Designing a nanobody against MftB

The target is the mycofactocin biosynthesis chaperone MftB from an Acidimicrobiaceae bacterium.

Target sequence, possibly one domain of the protein: MIDLKLRYRLADGIAIRKESFGAISYNQLTRQLVVITGGDVIPLIQAMGGYESLSEVMDQVLAGHDHMEIISAMNDLESRGVICETTA

Starting nanobody, numbered sequentially rather than by an antibody scheme: EVQLVESGGGLVQAGGSLRLSCAASGSTFSIVPSRWYRQAPGKQRELVASILLSGNTYYVDSVKGRFTISRDNAENTLYLQMNSLKPEDTAVYYCWDLRGGPNFRDYWGQGTQVTVSS

Co-folded model of the target and the binder:
């Protein structure tokens, strides 16, 4: 479960390749492949490492847009090992 | 590398219309979110409109019902249709894109002047 107050990053081994339908996330360490079809999350997961929290990067990337569908997508990506919390 | 070039600005009387265009190049995909900002002289830059990959749109209250943001993914072009223009809409209009990565880099166009005379 993601925590909006925390900083997140791509998990170790993850490479993202943009595609017309969204993106493919490939974990070079586990060989796991995750297809990302809701493209609105892609700029967020690529930018999140430069912000102190998910809430900050979501405000920047989504501006005035509703965040709820993106929060759901982020929880799914965390559960599949695409993103993880950045520990200090 | 993404390059953003705005066009379509000009001088128009109040009540008139303009259509701004922003061409984006150097990417294999449409860049999202895509936004229009504006800045009047001596004022802070403000967000005008935004469109996500899903097609979901956002508008600042002062332009709702008058402005329409759209994107043509085949031409990699962002548009802002501006109707019922008011003198308070006078500003330099910028398109904007965010390129993700460890060193975040905003891309701004050079801007196009919109002047609405009363």
């Amino acid at each position: 479960m993601i925590d909006l107050k925390l900083r997140y990053r791509l998990a170790d081994g993850i490479a993202i390749r943009k595609e017309s339908f969204g993106a493919i996330s490939y974990n070079q360490l586990t060989r796991q492949l995750v297809v990302i079809t809701g493209g609105d999350v892609i700029p967020l997961i690529q930018a999140m490492g430069g912000y102190e929290s998910l809430s900050e990067v979501m405000d920047q990337v989504l501006a005035g847009h509703d965040h709820m569908e993106i929060i759901s997508a982020m929880n799914d990506l965390e559960s599949r090992g695409v993103i993880c919390e950045t520990t200090a | 590398e993404v390059q953003l070039v705005e066009s379509g600005g000009g001088l128009v009387q109040a009540g008139g219309s303009l259509r701004l265009s922003c061409a984006a190049s150097g990417s294999t995909f449409s860049i999202v979110p895509s936004r229009w900002y504006r800045q009047a002289p001596g004022k802070q830059r403000e967000l005008v409109a935004s469109i996500l990959l899903s097609g979901n749109t956002y508008y600042v209250d002062s332009v709702k019902g008058r402005f329409t943001i759209s994107r043509d993914n085949a031409e990699n072009t962002l548009y802002l249709q501006m109707n019922s223009l008011k003198p308070e809409d006078t500003a330099v209009y910028y398109c904007w894109d965010l390129r993700g990565g460890p060193n975040f880099r905003d891309y701004w166009g050079q801007g196009t002047q919109v002047t609405v005379s009363s």

All structures and binding outcomes here are computational predictions, and none has been measured.

Problem: What does the replacement Y58→W in the binder's CDR2 do?

Solution: The design is about level with its parent, the starting nanobody, which is retained. Both rings rest against G64 and H65 in a target loop. Tryptophan adds a hydrogen bond to the G64 backbone, with no evident benefit.

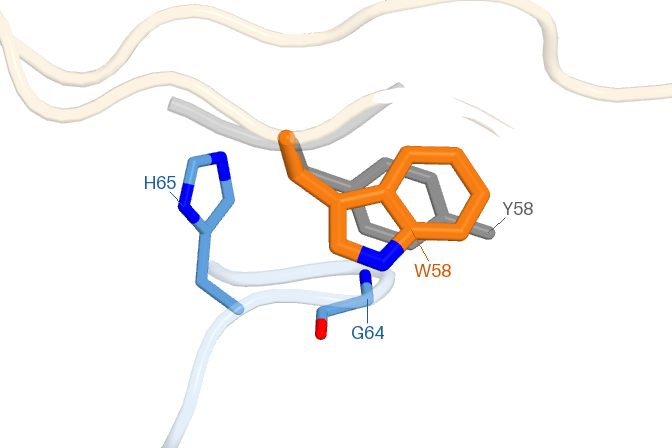
Y58→W, with the old side chain in gray, the new one in orange and target G64 and H65 in blue. These views use one predicted model apiece and draw its polar contacts as dashes; some don't hold up in repeat predictions, and the text doesn't count them.

Problem: How does I51→Q/L52→Y/N56→H, all in CDR2, compare with the parent?

Solution: It is inferior by the score. In the parent, binder L52 nestles among target D40, L62 and H65, while I51 and N56 only graze H65. The new design cannot be placed reliably on the target, so crowding by the larger tyrosine is only a possibility.

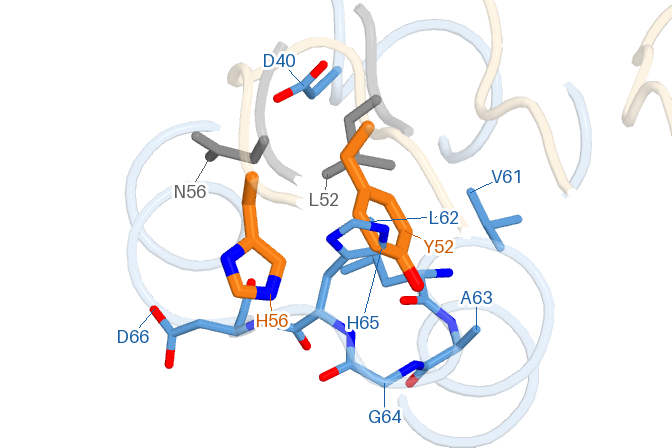
L52→Y/N56→H overlaid on the parent's pose, near target D40, L62 and H65.

Problem: What happens with L52→H alone?

Solution: This replacement is predicted to impair binding, and no dependable pose emerges. Leucine's site beside target L62 and H65 may suit an aliphatic side chain better than a polar ring.

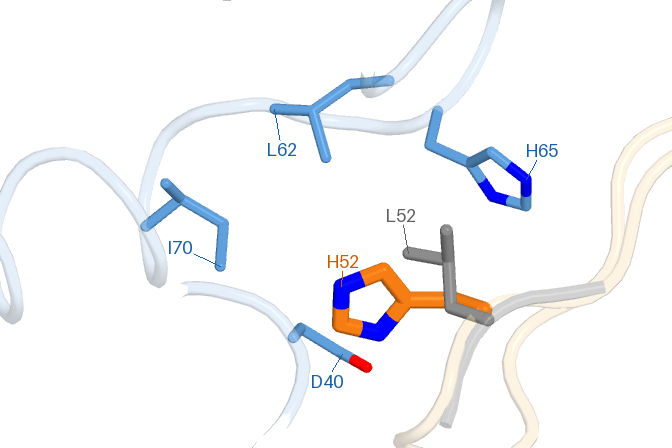
L52→H overlaid on the parent's pose, among target D40, L62, H65 and I70.

Problem: How does S54→G/F104→E, spanning CDR2 and CDR3, fare?

Solution: It comes out behind in the prediction, with its placement uncertain. Glycine lacks the hydroxyl that binder S54 offers target D40, and glutamate puts a charge where F104 lies against target A47 and G50. Either could be costly.

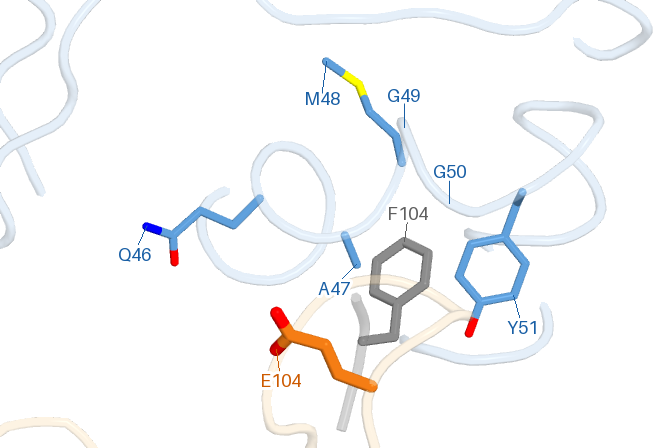
F104→E overlaid on the parent's pose, beside target A47, G50 and Y51.

Problem: What follows from F29→L/P33→D/S54→I, in CDR1 and CDR2?

Solution: The design is inferior by the score and has no trustworthy pose. Binder F29 and P33 make no lasting target contact in the parent, though they may shape CDR1. Isoleucine cannot reproduce serine's side-chain hydrogen bond to target D40, but its effect is not isolated.

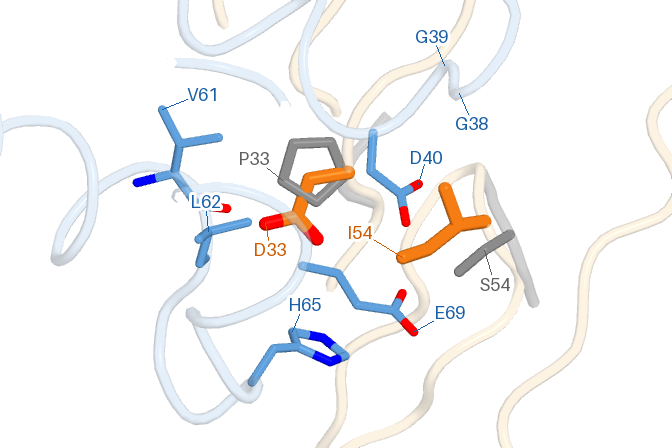
P33→D/S54→I overlaid on the parent's pose, near target G39, D40 and V61.

Problem: What about V32→L/P33→A/F104→I, in CDR1 and CDR3?

Solution: This design comes out ahead in the prediction and becomes the parent. Binder L32 reaches P43 and Q46 on a target helix, where the shorter valine has no steady contact. I104 keeps target A47 and trades G50 for Y51, while A33 just brushes target V61. Added nonpolar contact along the helix may help, though no single replacement can be credited.

CDR2 also adjusts. The backbones of L53 and S54 lose their hydrogen bonds to target D40, N56 gains such a bond, and S54 settles against target G39.

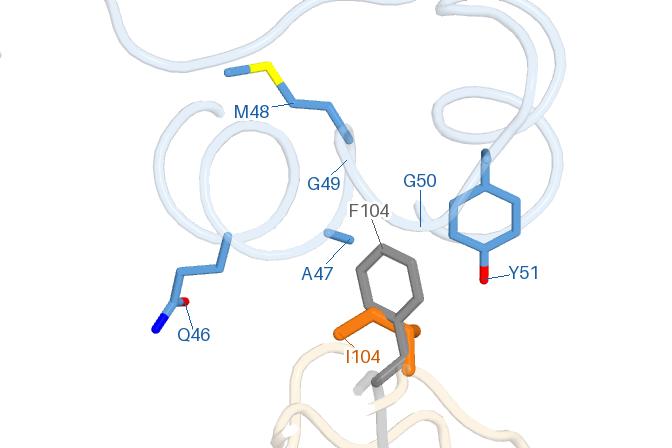
F104→I beside target A47, G50 and Y51.

Problem: What does L32→F in CDR1 do to this parent?

Solution: Predicted binding is essentially unchanged, and leucine stays. Phenylalanine touches target P43 but not Q46. Binder S54 regains its backbone hydrogen bond to target D40 while leaving G39, and I104 loses target Y51, so gains and losses may cancel.

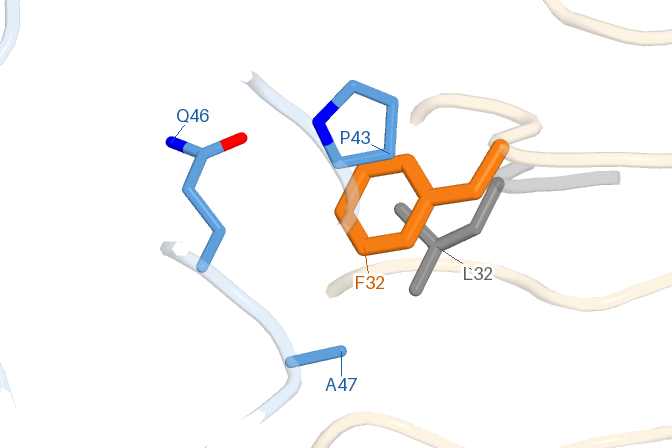
L32→F beside target P43, Q46 and A47.

Problem: How does S30→T/N56→Y/W96→H, with a replacement in each CDR, perform?

Solution: It is predicted to impair binding. Binder N56 hydrogen-bonds to target D40, whereas the bulky tyrosine only skims D40 and H65. Position 30 loses its faint contact with target K18 and Q46, as does position 96 with Q60. Binder L32 also leaves target Q46, and S54 leaves G39. The missing hydrogen bond is one plausible cause among several.

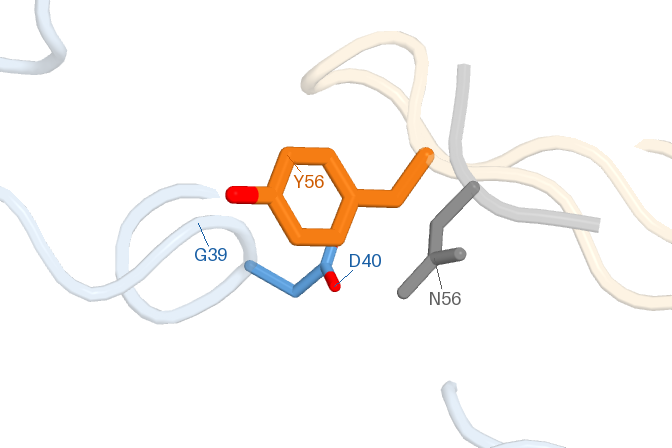
N56→Y beside target G39 and D40.

Problem: What is the effect of S54→N/Y58→F/L98→I, in CDR2 and CDR3?

Solution: The design falls far behind in the prediction. In the parent, binder S54 hydrogen-bonds to target D40, Y58 covers G64 and H65, and L98 meets helical Q60 and V61. The replacements are chemically modest but alter all these patches together, and without a reliable pose the cause stays unclear.

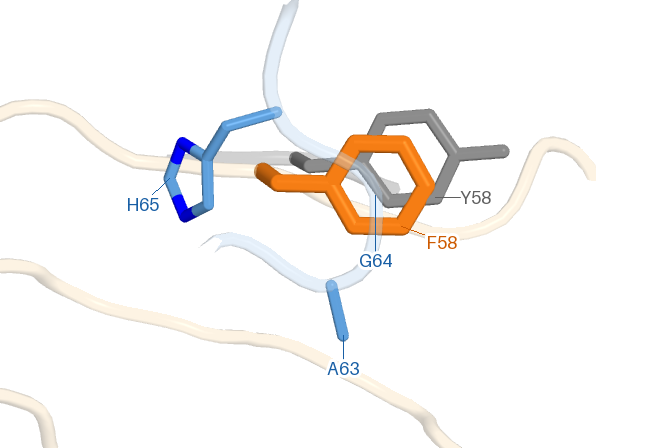
Y58→F beside target A63, G64 and H65.

Problem: Where does S30→D/N56→T, in CDR1 and CDR2, stand against the parent?

Solution: It is superior by the score and is carried forward. Where serine hardly reaches the target, binder D30 forms a salt bridge with K18, on a target strand, and a hydrogen bond with Q46. T56 preserves the hydrogen bond to target D40, and L52 gains contact with target V61. Pairing opposite charges is an attractive explanation, although threonine may contribute.

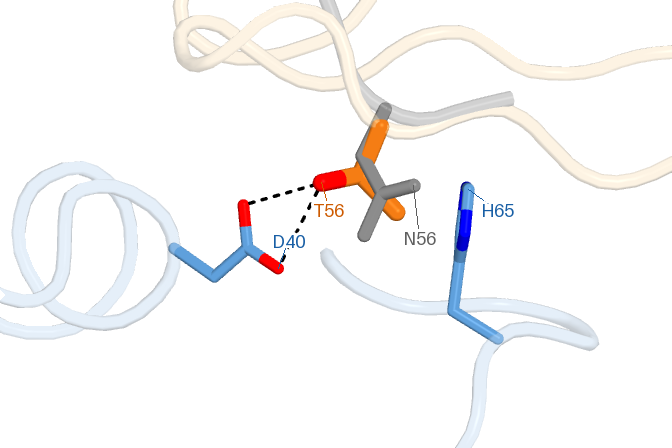
N56→T beside target D40 and H65.

Problem: What comes of L52→I/I104→E, in CDR2 and CDR3?

Solution: The pair is predicted to impair binding severely. Isoleucine at 52, branched closer to the backbone, keeps target D40, L62 and H65 but misses V61. Glutamate at 104 gives up target A47 and Y51, a patch that probably suits a nonpolar partner. Binder D30 also loses its hydrogen bond to target Q46.

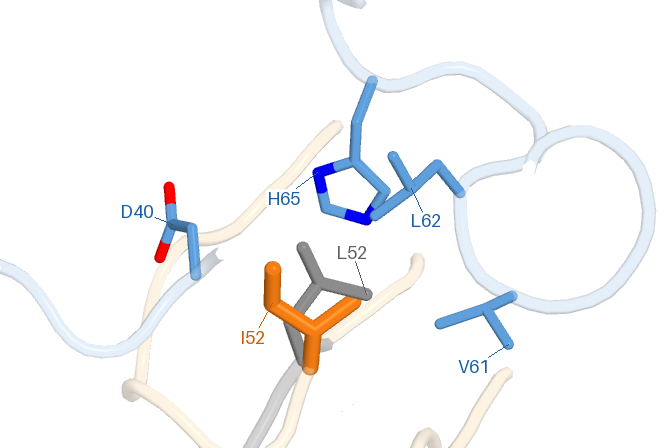
L52→I among target D40, V61, L62 and H65.

Problem: How does the nanobody respond to D30→H/S50→K/L52→E, in CDR1 and CDR2?

Solution: The design is far inferior by the score, and its position on the target is unresolved. Histidine removes the negative charge facing target K18, and a long lysine replaces the serine that hydrogen-bonds to target H65. Glutamate at 52 would bring a like charge near target D40. Any of these could matter.

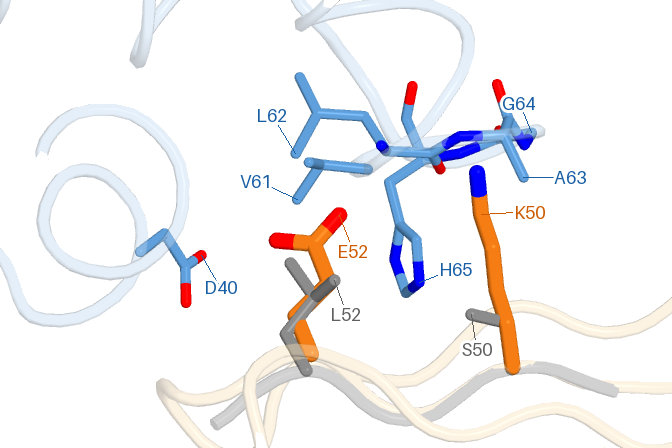
S50→K/L52→E overlaid on the parent's pose, near target D40, L62 and H65.

Problem: What does L52→M/L53→Y/I104→P, in CDR2 and CDR3, bring?

Solution: It comes out far behind in the prediction. Binder M52 adds target P43 to leucine's contacts, and Y53 extends beyond P43 to K18 and I42. Binder D30 and L47 newly lean on target K18 and A63, respectively. However, P104 keeps target A47 without Y51, and D30 loses its hydrogen bond to Q46. Proline may distort CDR3, or tyrosine may crowd CDR2; broader contact does not ensure a better design.

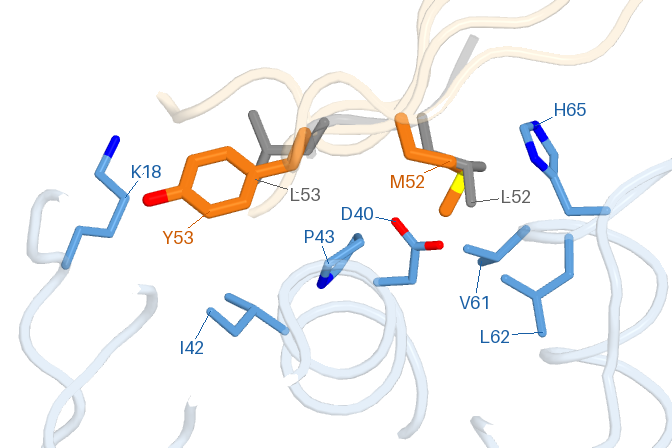
L52→M/L53→Y near target K18, D40, I42, P43 and H65.

Problem: What happens with L53→S alone, in CDR2?

Solution: It is predicted to improve binding greatly, and this design becomes the parent. Leucine presses against target P43, while serine scarcely touches it. No new contact explains the gain. A small polar residue may relieve crowding or sit more comfortably in the surrounding water.

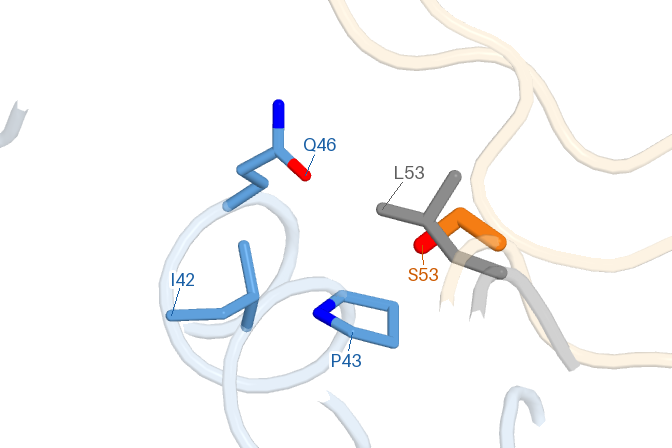
L53→S beside target I42, P43 and Q46.

Problem: How does R35→W, at the end of CDR1, fare?

Solution: The design is markedly inferior by the score and yields no convincing pose. Binder R35 hydrogen-bonds to the backbone of target Q60 and V61 and rests on A63. Arginine's flexible, donor-rich side chain suits exposed carbonyls near a helix end, an arrangement that a rigid indole probably cannot match.

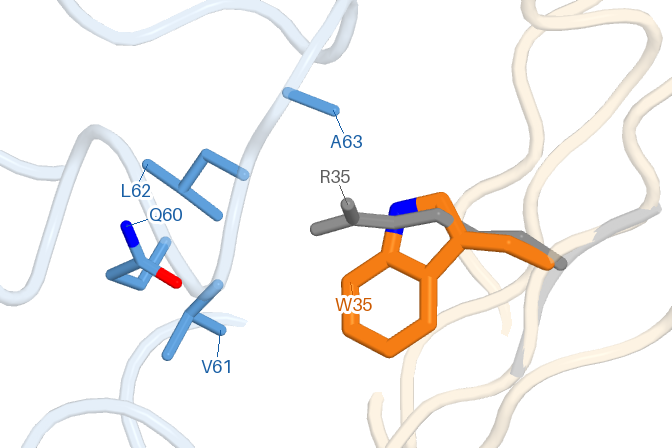
R35→W overlaid on the parent's pose, beside target Q60, V61 and A63.

Problem: What does S53→R in CDR2 do?

Solution: It is predicted to impair binding sharply. Arginine restores contact with target P43, but binder L32 loses target A47 and T56 no longer lies snugly against D40. Together with the leucine and tyrosine designs, this suggests that bulk at 53 hinders the seating of neighboring residues.

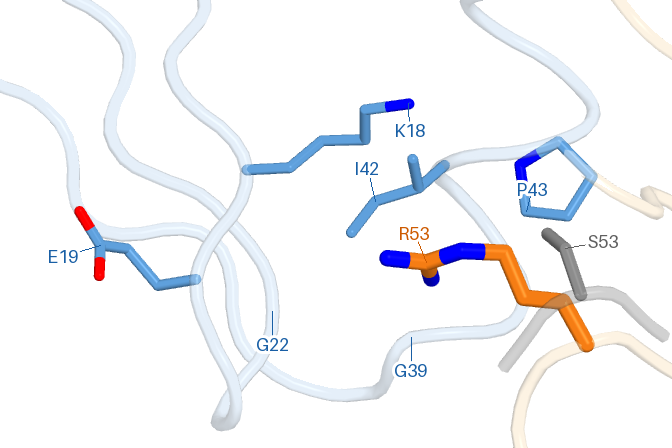
S53→R near target K18, E19, I42 and P43.

Problem: How does L52→K/Y58→R/I104→L, in CDR2 and CDR3, compare?

Solution: It lands far behind in the prediction, with no settled pose. Lysine puts a charge where leucine meets target V61 and L62, arginine replaces the ring over target G64 and H65, and leucine reshapes the side chain facing target A47 and Y51. Their effects cannot be separated.

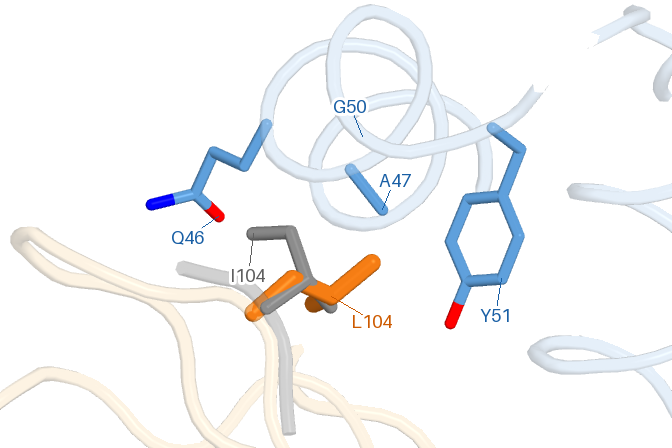
I104→L overlaid on the parent's pose, beside target A47 and Y51.

Problem: What results from T56→H/Y58→A in CDR2?

Solution: The design is far inferior by the score, so the parent stands. Binder H56 still hydrogen-bonds to target D40, and A58 still meets G64 and H65, so the contacts do not explain the drop. Alanine's much smaller surface or histidine's bulk may be responsible.

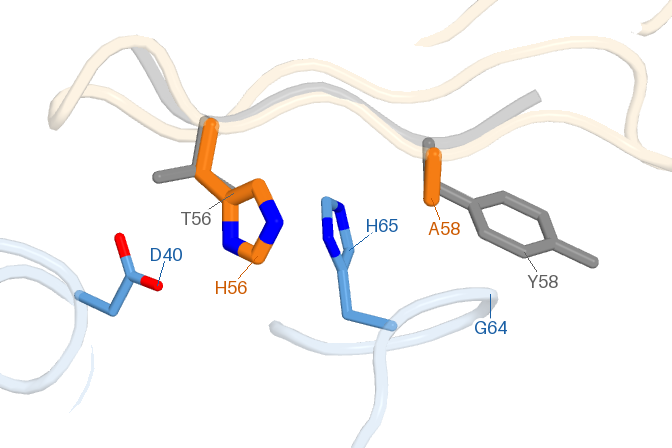
T56→H/Y58→A beside target D40, G64 and H65.

The best design overall carries S30→D/V32→L/P33→A/L53→S/N56→T/F104→I. It comes out far ahead of the starting nanobody in the prediction, with a confidently modelled interface.

Final sequence: EVQLVESGGGLVQAGGSLRLSCAASGSTFDILASRWYRQAPGKQRELVASILSSGTTYYVDSVKGRFTISRDNAENTLYLQMNSLKPEDTAVYYCWDLRGGPNIRDYWGQGTQVTVSS

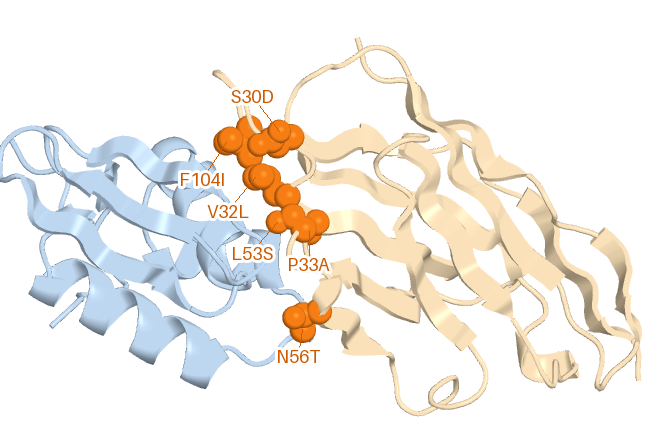
The final complex, with the target in pale blue, the binder in pale orange and side chains that differ from the start as orange spheres.

The predictions favor a binder that combines well-placed polar groups with moderate nonpolar side chains. On the polar side, binder D30 pairs with target K18 and Q46, and R35 donates hydrogen bonds to the backbone of target Q60 and V61. Small hydroxyl-bearing residues serve CDR2, with S50 facing target H65, and S54 and T56 facing target D40.

For packing, the favored design has leucine at 52 against target D40, V61, L62 and H65, and leucine at 98 against V61. Binder L32 and I104 cover the target stretch from P43 to Y51, with phenylalanine about as good at 32. Either tyrosine or tryptophan at 58 suits target G64 and H65. A small serine at 53 gives the clearest gain from a single replacement.

Single replacements argue against histidine at 52, tryptophan at 35 and long side chains at 53. Combined replacements suggest, less certainly, avoiding charge at 52 or 104, rings at 56, and the loss of serine at 54 or of the ring at 58.